Client: The target is a putative bacterial integron gene cassette protein: MPFAPIDLDAYVELHMQANPDEDPKDLRTRLKEALTARLAGQKCDCGNPIWVVGSASAGHACFTCITLEAAPDDDYEIAGACTDDEL

The starting nanobody is: EVQLVESGGGLVQAGGSLRLSCAASGFTFSNYVMGWYRQAPGKQRVVVASINSDGKTKYSNSVKGRFTISRDNAKNTVYLQMNSLKPEDTAVYYCAKIDSLRGGRPGLYKFYWGQGTQVTVSS

Predicted structure:
Amino acid sequence: MPFAPIDLDAYVELHMQANPDEDPKDLRTRLKEALTARLAGQKCDCGNPIWVVGSASAGHACFTCITLEAAPDDDYEIAGACTDDEL
Amino acid sequence: EVQLVESGGGLVQAGGSLRLSCAASGFTFSNYVMGWYRQAPGKQRVVVASINSDGKTKYSNSVKGRFTISRDNAKNTVYLQMNSLKPEDTAVYYCAKIDSLRGGRPGLYKFYWGQGTQVTVSS
Repeated sequence: MPFAPIDLDAYVELHMQANPDEDPKDLRTRLKEALTARLAGQKCDCGNPIWVVGSASAGHACFTCITLEAAPDDDYEIAGACTDDEL
Repeated sequence: EVQLVESGGGLVQAGGSLRLSCAASGFTFSNYVMGWYRQAPGKQRVVVASINSDGKTKYSNSVKGRFTISRDNAKNTVYLQMNSLKPEDTAVYYCAKIDSLRGGRPGLYKFYWGQGTQVTVSS
């Protein structure tokens, strides 16, 4: 399975369940910055599109550079960043 | 409970070498992807190198051939050997543990960071 699309605000709620010590306003800001960069065409250093969810935590990078997995398997991506090829 | 402590940073001239260490505790070290990230002044933190439980590695293009990530599971330590250092490598370097919740539910990630160690490369 490729990425599972998720609404940004819904992702913030899920992320805070696993990461209760983080600041949700700061996370939302970082997600919006990463989403804006992705939609503007920013790529990872390796040339792949950035993974918005992971980029909010790890800096702007692709799924594989962050996770060392070849491809997502129901990992979340912000719905606004998903393309039909990624679904 | 999860602790990551970086060491080995410092001032070095261009062309020089440094070896960073990250001592890890509070989790089963051998099961997790570990990484080195860096943040230069006024820039975002970005991945430098990652290593998984099997020892597979991935490097950013800017450090390929110059930096080597390695792990010693017996010592709960991840290393970054940095050779042929350039002034653009100047940054705070952070060790990271990446906890993928994908194998269970939900499919979330949790990132743990050390305090960072400064690397300064003079020209």

Where do they meet?

Consultant: The binder's CDR3 loop reaches target Trp51, Tyr76 and acidic Asp75, while its CDR2 and framework cover target Leu68, Ala58 and Asp45. Numbering is sequential along each chain. Every structure and outcome here is computed, not measured.

Client: Binder Ser50 contacts target Cys65 and Leu68, Leu101 grazes Ala18, and Phe111 rests on Ser57, Ala58 and Ile66. Is combining p.Ser50Ile, p.Leu101Phe and p.Phe111Tyr harmful or helpful?

Consultant: Harmful, by prediction. No reliable pose emerges to explain why.

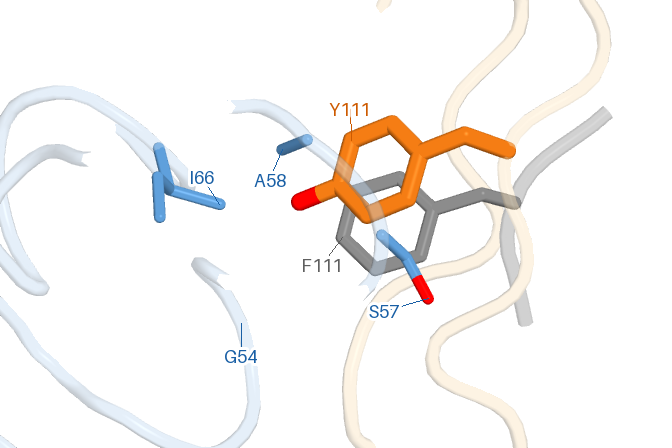
p.Phe111Tyr near target Ser57, Ala58 and Ile66, with the old side chain gray, the new orange and target residues blue. Only one of the repeated predictions is pictured each time, with dashes for its possible hydrogen bonds; the description keeps to bonds found in a majority of the models.

Client: Binder Val33 brushes target Thr67 and Leu68; Lys58 lies against Thr64, Cys65 and Leu68. What's the binding outcome of p.Val33Ile with p.Lys58Trp?

Consultant: A predicted reduction. The larger side chains may crowd target Leu68, but the pose is too uncertain to tell.

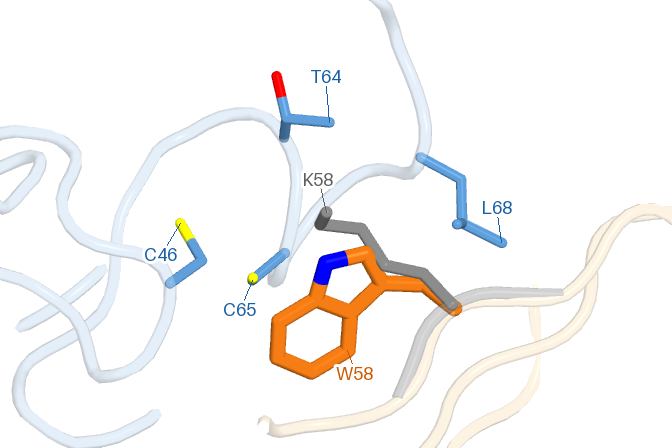
p.Lys58Trp laid onto the earlier pose, near target Thr64, Cys65 and Leu68.

Client: Binder Arg102 salt-bridges target Asp75; Tyr109 hydrogen-bonds to it and touches Trp51 and Thr67. Does p.Arg102Ile with p.Tyr109Arg enhance affinity over the running best?

Consultant: No, predicted affinity is diminished. Arg109 pairs with target Glu69 and Asp75, but Ile102 only skims Ala18. Losing Arg102's bridge and some framework contacts may outweigh the gain.

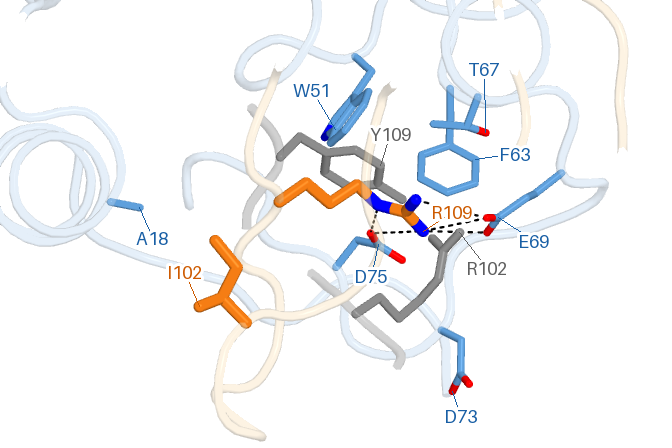
p.Tyr109Arg and p.Arg102Ile near target Ala18, Glu69 and Asp75.

Client: Binder Leu108 nestles against target Tyr11, Leu14 and Tyr76. How is the favourability of binding affected by p.Leu108Met with p.Lys58Leu and p.Arg102Tyr?

Consultant: It goes down in the model. Leu58 keeps lysine's contacts, but Met108 retains only target Leu14, and Tyr102 trades the salt bridge for Ala18. Either loss could matter.

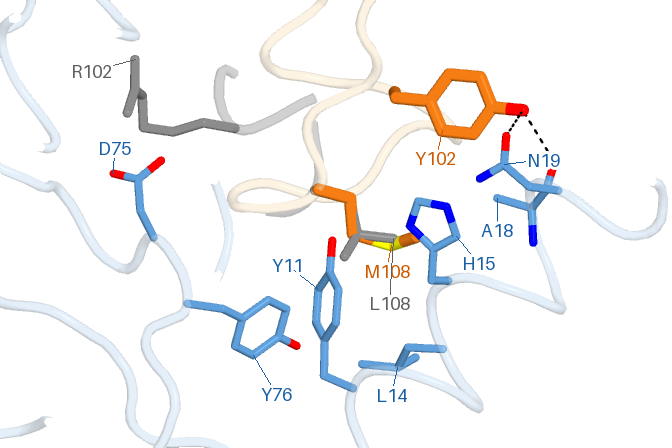
p.Leu108Met and p.Arg102Tyr near target Leu14, Ala18 and Asp75.

Client: At positions facing target Leu68 and Asp75, does combining p.Lys58Leu, p.Arg102Pro and p.Tyr109Arg tend to improve or spoil binding?

Consultant: It tends to spoil predicted binding. Arg109 bridges target Glu69 and Asp75 but lacks tyrosine's packing, and Pro102 finds no lasting partner. Proline may also constrain the loop.

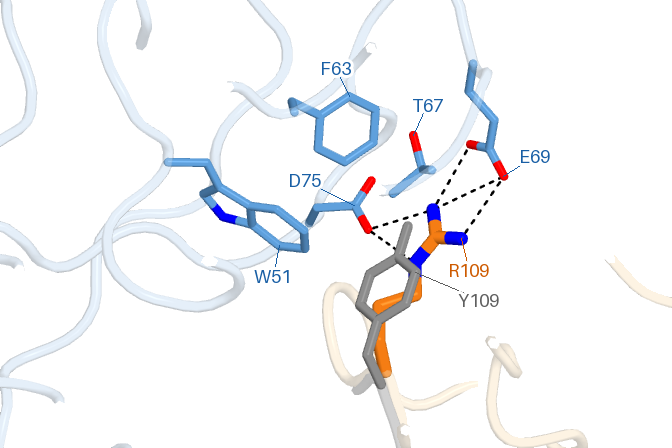
p.Tyr109Arg near target Trp51, Glu69 and Asp75.

Client: Binder Arg105 and Pro106 lack consistent target contacts. Is p.Arg105Ser with p.Pro106His harmful or helpful?

Consultant: Neither, the predictions suggest. His106 reaches target Asp74 and Tyr76, while binder Leu108 loses target Leu14, so the effects may cancel.

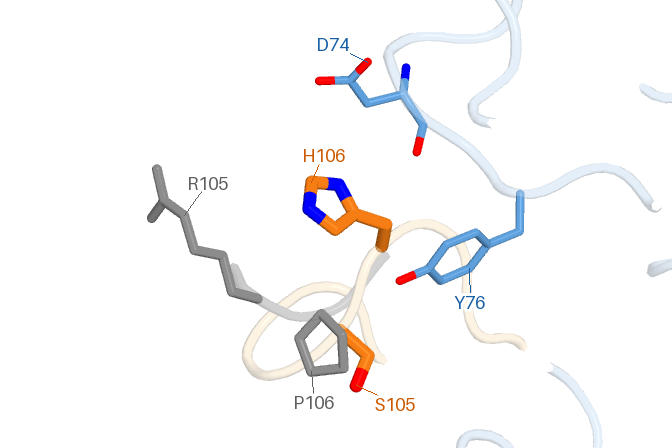
p.Pro106His and p.Arg105Ser near target Asp74 and Tyr76.

Client: What's the binding outcome of p.Phe111Trp, enlarging the ring against target Ser57, Ala58 and Ile66?

Consultant: No meaningful predicted shift, so the start remains the running best. Trp111 keeps those partners and its backbone bonds to target Asn19. Contacts elsewhere are both gained and lost, perhaps evenly.

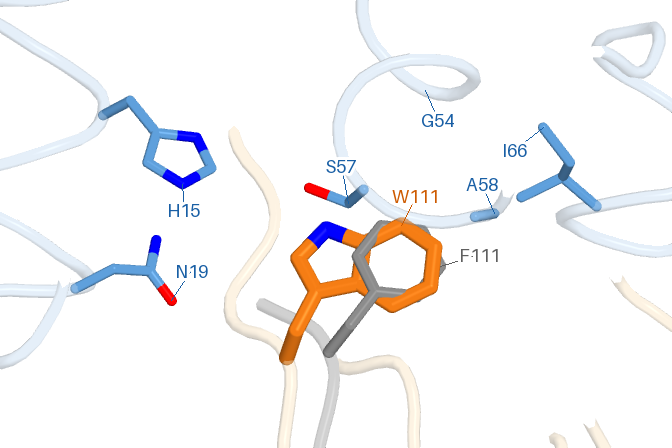
p.Phe111Trp near target Asn19, Ser57, Ala58 and Ile66.

Client: Binder Gly107 grazes target Tyr76, between unengaged Pro106 and well-packed Leu108. Does combining p.Pro106His, p.Gly107Ser and p.Leu108Ile enhance affinity?

Consultant: Yes, predicted affinity is enhanced, and all three carry forward. His106 lies against target Asp74 and Tyr76, bonding backbone to backbone with Asp74. Ile108 fits against target Tyr11, His15, Ala18 and Tyr76. Broader packing plausibly offsets the loss of Arg102's salt bridge, though no single mutation can take credit.

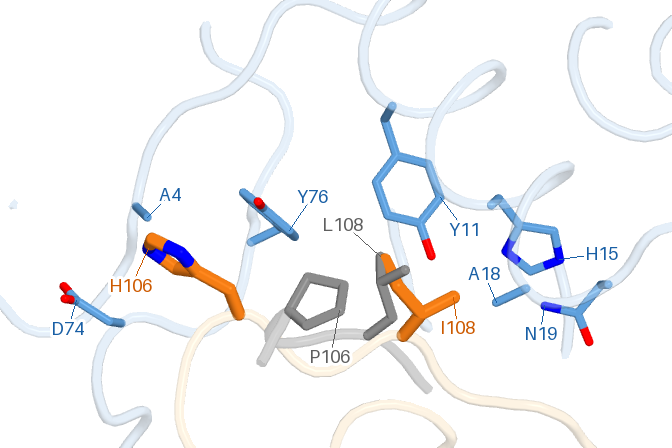
p.Leu108Ile and p.Pro106His near target Tyr11, His15, Asp74 and Tyr76.

Client: Binder Lys56 just reaches target Leu68. How does p.Lys56Arg affect the favourability of binding?

Consultant: It is essentially unaffected in the model, and lysine stays. Arginine is equally peripheral and keeps the charge, which probably explains it.

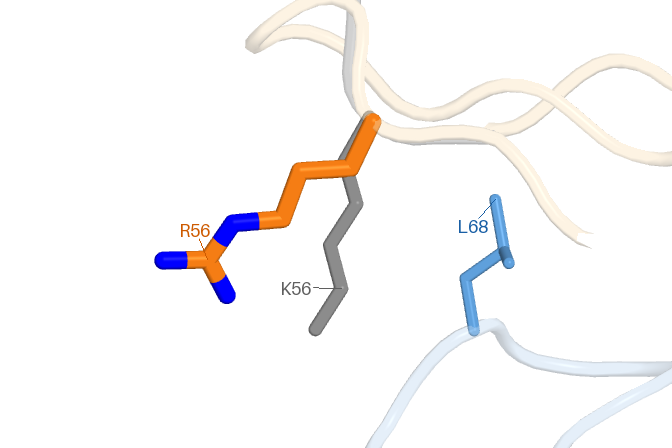
p.Lys56Arg near target Leu68.

Client: Binder Arg102 now skims target Gln17, while Tyr109 still contacts Trp51, Thr67 and Asp75. Does combining p.Lys56Arg, p.Arg102Tyr and p.Tyr109His improve or spoil binding?

Consultant: It is predicted to spoil it badly. Arg56 bonds to target Leu68's backbone, but Tyr102 has no stable partner. His109 keeps target Trp51 and Asp75 while losing Thr67, so its smaller ring may underfill the site.

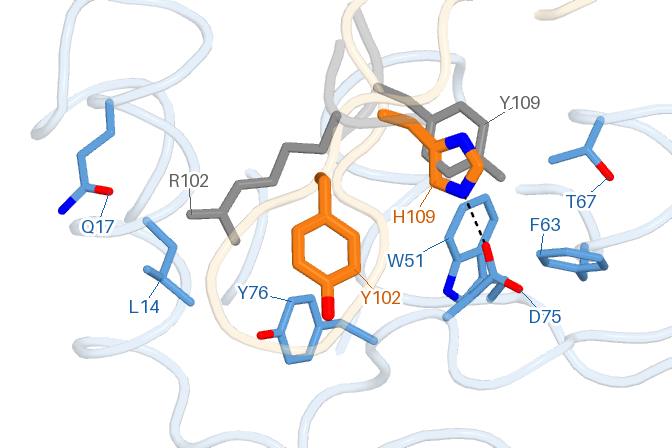
p.Tyr109His and p.Arg102Tyr near target Gln17, Trp51, Thr67 and Asp75.

Client: Is p.Tyr109Gln alone, replacing that same tyrosine, harmful or helpful?

Consultant: Very harmful, by prediction. There is no dependable pose, but this single mutation shows that position 109 matters. Glutamine offers neither a ring for packing nor a charge for the nearby acids.

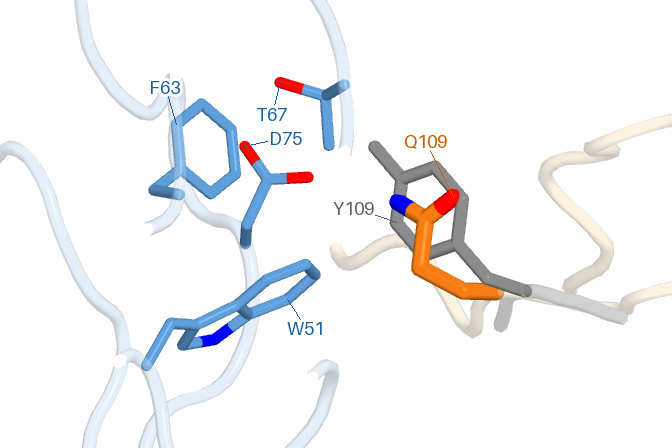
p.Tyr109Gln near target Trp51, Thr67 and Asp75.

Client: Binder Asp99 has no regular target partner. What's the outcome of p.Asp99Glu with p.Tyr109Arg, at the tyrosine beside target Trp51?

Consultant: A predicted improvement, and both join the running best. Arg109 lies along target Trp51 and bridges Glu69 and Asp75, a setting that suits a long, positive side chain. Binder Arg102, replaced in both earlier Arg109 mutants, now pairs with target Asp74. That or the remodelled loop may explain the difference. Glu99 stays unengaged, although an indirect contribution is possible.

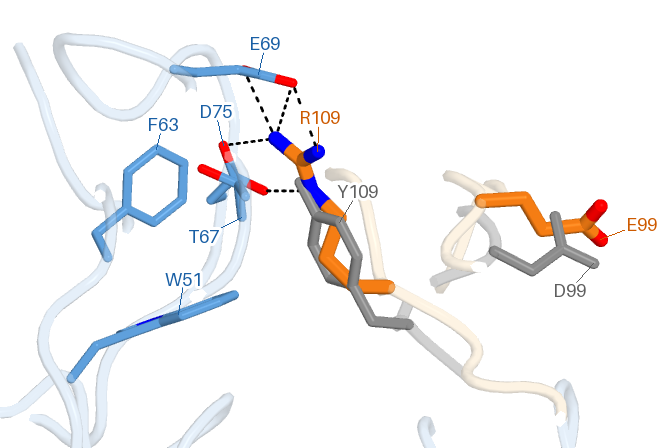
p.Tyr109Arg and p.Asp99Glu near target Trp51, Glu69 and Asp75.

Client: Does p.Arg109Val, replacing that doubly bridged arginine, enhance affinity?

Consultant: No, predicted affinity is greatly diminished. Valine still touches target Trp51 but cannot pair with the acids, and binder Arg102 loses its bridge too. A small hydrophobic contact seems insufficient here.

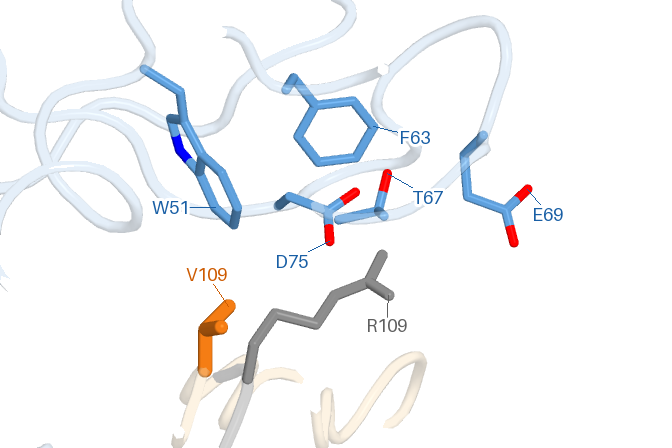
p.Arg109Val near target Trp51, Glu69 and Asp75.

Client: Binder Gly103's backbone bonds to target Tyr76; His106 contacts Ala4, Asp74 and Tyr76. How do p.Gly103Phe and p.His106Ser together affect the favourability of binding?

Consultant: It goes down, as computed. Phe103 adds packing with target Gln17 and Ala18, but Ser106 misses Ala4, and Arg102's bridge disappears. The added ring apparently cannot compensate.

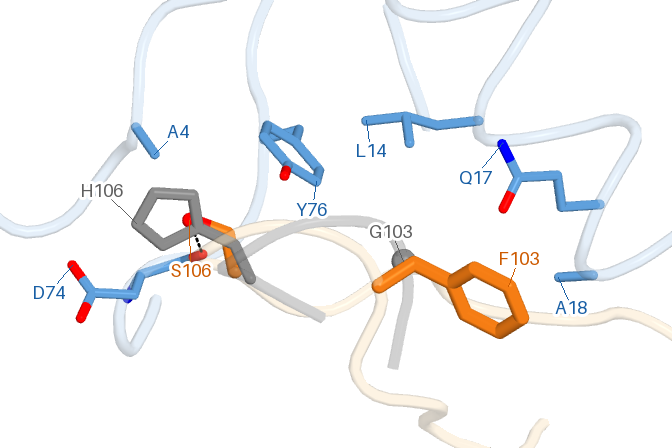
p.His106Ser and p.Gly103Phe near target Ala4, Ala18, Asp74 and Tyr76.

Client: Binder Phe111 still rests on target Ser57, Ala58 and Ile66. Does p.Phe111Trp improve or spoil binding in this background?

Consultant: It greatly improves predicted binding and is kept. Trp111 touches target Ser57 and Ile66. Meanwhile, binder Gln44 leaves target His60 to meet Arg30 and hydrogen-bond to the backbones of Ser55 and Ala56. Tryptophan's own contacts don't explain the gain. Since it was neutral earlier, its bulk may reseat the framework favourably only alongside the altered CDR3.

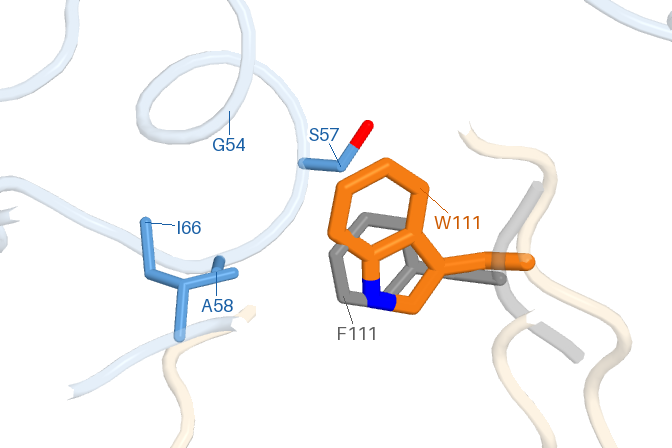
p.Phe111Trp near target Gly54, Ser57, Ala58 and Ile66.

Client: Binder Ser50 touches target Leu68, Arg109 holds Glu69 and Asp75, and Trp111 covers Ser57 and Ile66. Is combining p.Ser50Asn, p.Arg109Val and p.Trp111Thr harmful or helpful?

Consultant: Very harmful, the model indicates. Asn50 and Thr111 bond to the target backbone, but the pose shifts and binder Gln44 loses its new contacts. Removing both the charge and the large ring probably costs more than those bonds repay.

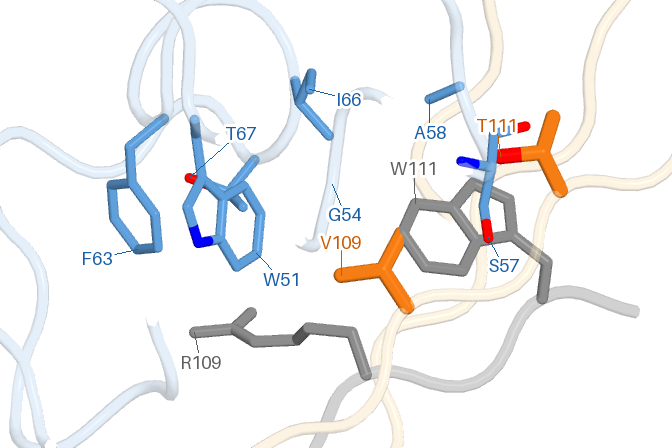
p.Arg109Val and p.Trp111Thr near target Trp51, Ser57 and Ile66.

Client: Which design is best overall?

Consultant: The one carrying p.Asp99Glu, p.Pro106His, p.Gly107Ser, p.Leu108Ile, p.Tyr109Arg and p.Phe111Trp. It is predicted to bind far better than the start, with a confidently modelled interface: EVQLVESGGGLVQAGGSLRLSCAASGFTFSNYVMGWYRQAPGKQRVVVASINSDGKTKYSNSVKGRFTISRDNAKNTVYLQMNSLKPEDTAVYYCAKIESLRGGRHSIRKWYWGQGTQVTVSS

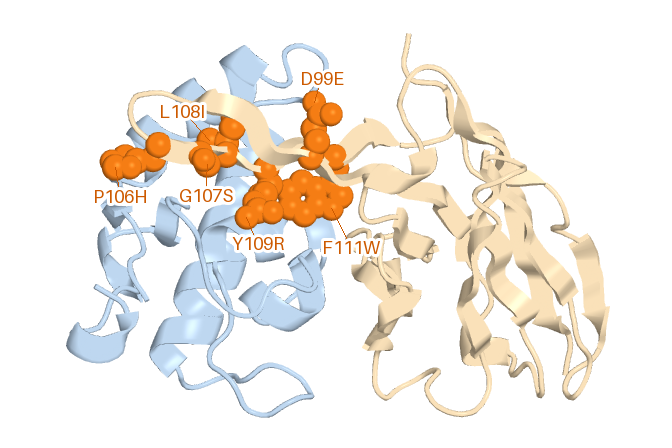
The final complex, with the target pale blue, the binder pale orange and side chains differing from the start as orange spheres.

Client: What does this target want from a binder?

Consultant: The predictions favour a CDR3 that combines packing with positive charge. Binder position 109 suits arginine, spanning target Trp51, Phe63, Glu69 and Asp75, with binder Arg102 retained for target Asp74. Binder His106, Ser107 and Ile108 together supply a ring, backbone hydrogen bonds and a branched hydrophobic group around target Asp74 and Tyr76. With that loop in place, position 111 favours tryptophan against target Ile66, while framework Gln44 bonds to the target backbone.

They disfavour valine or glutamine at 109, and possibly histidine. Replacing Arg102, shrinking His106 or altering binder Ser50 and Lys58 also looks unfavourable, though that evidence comes only from combined mutations.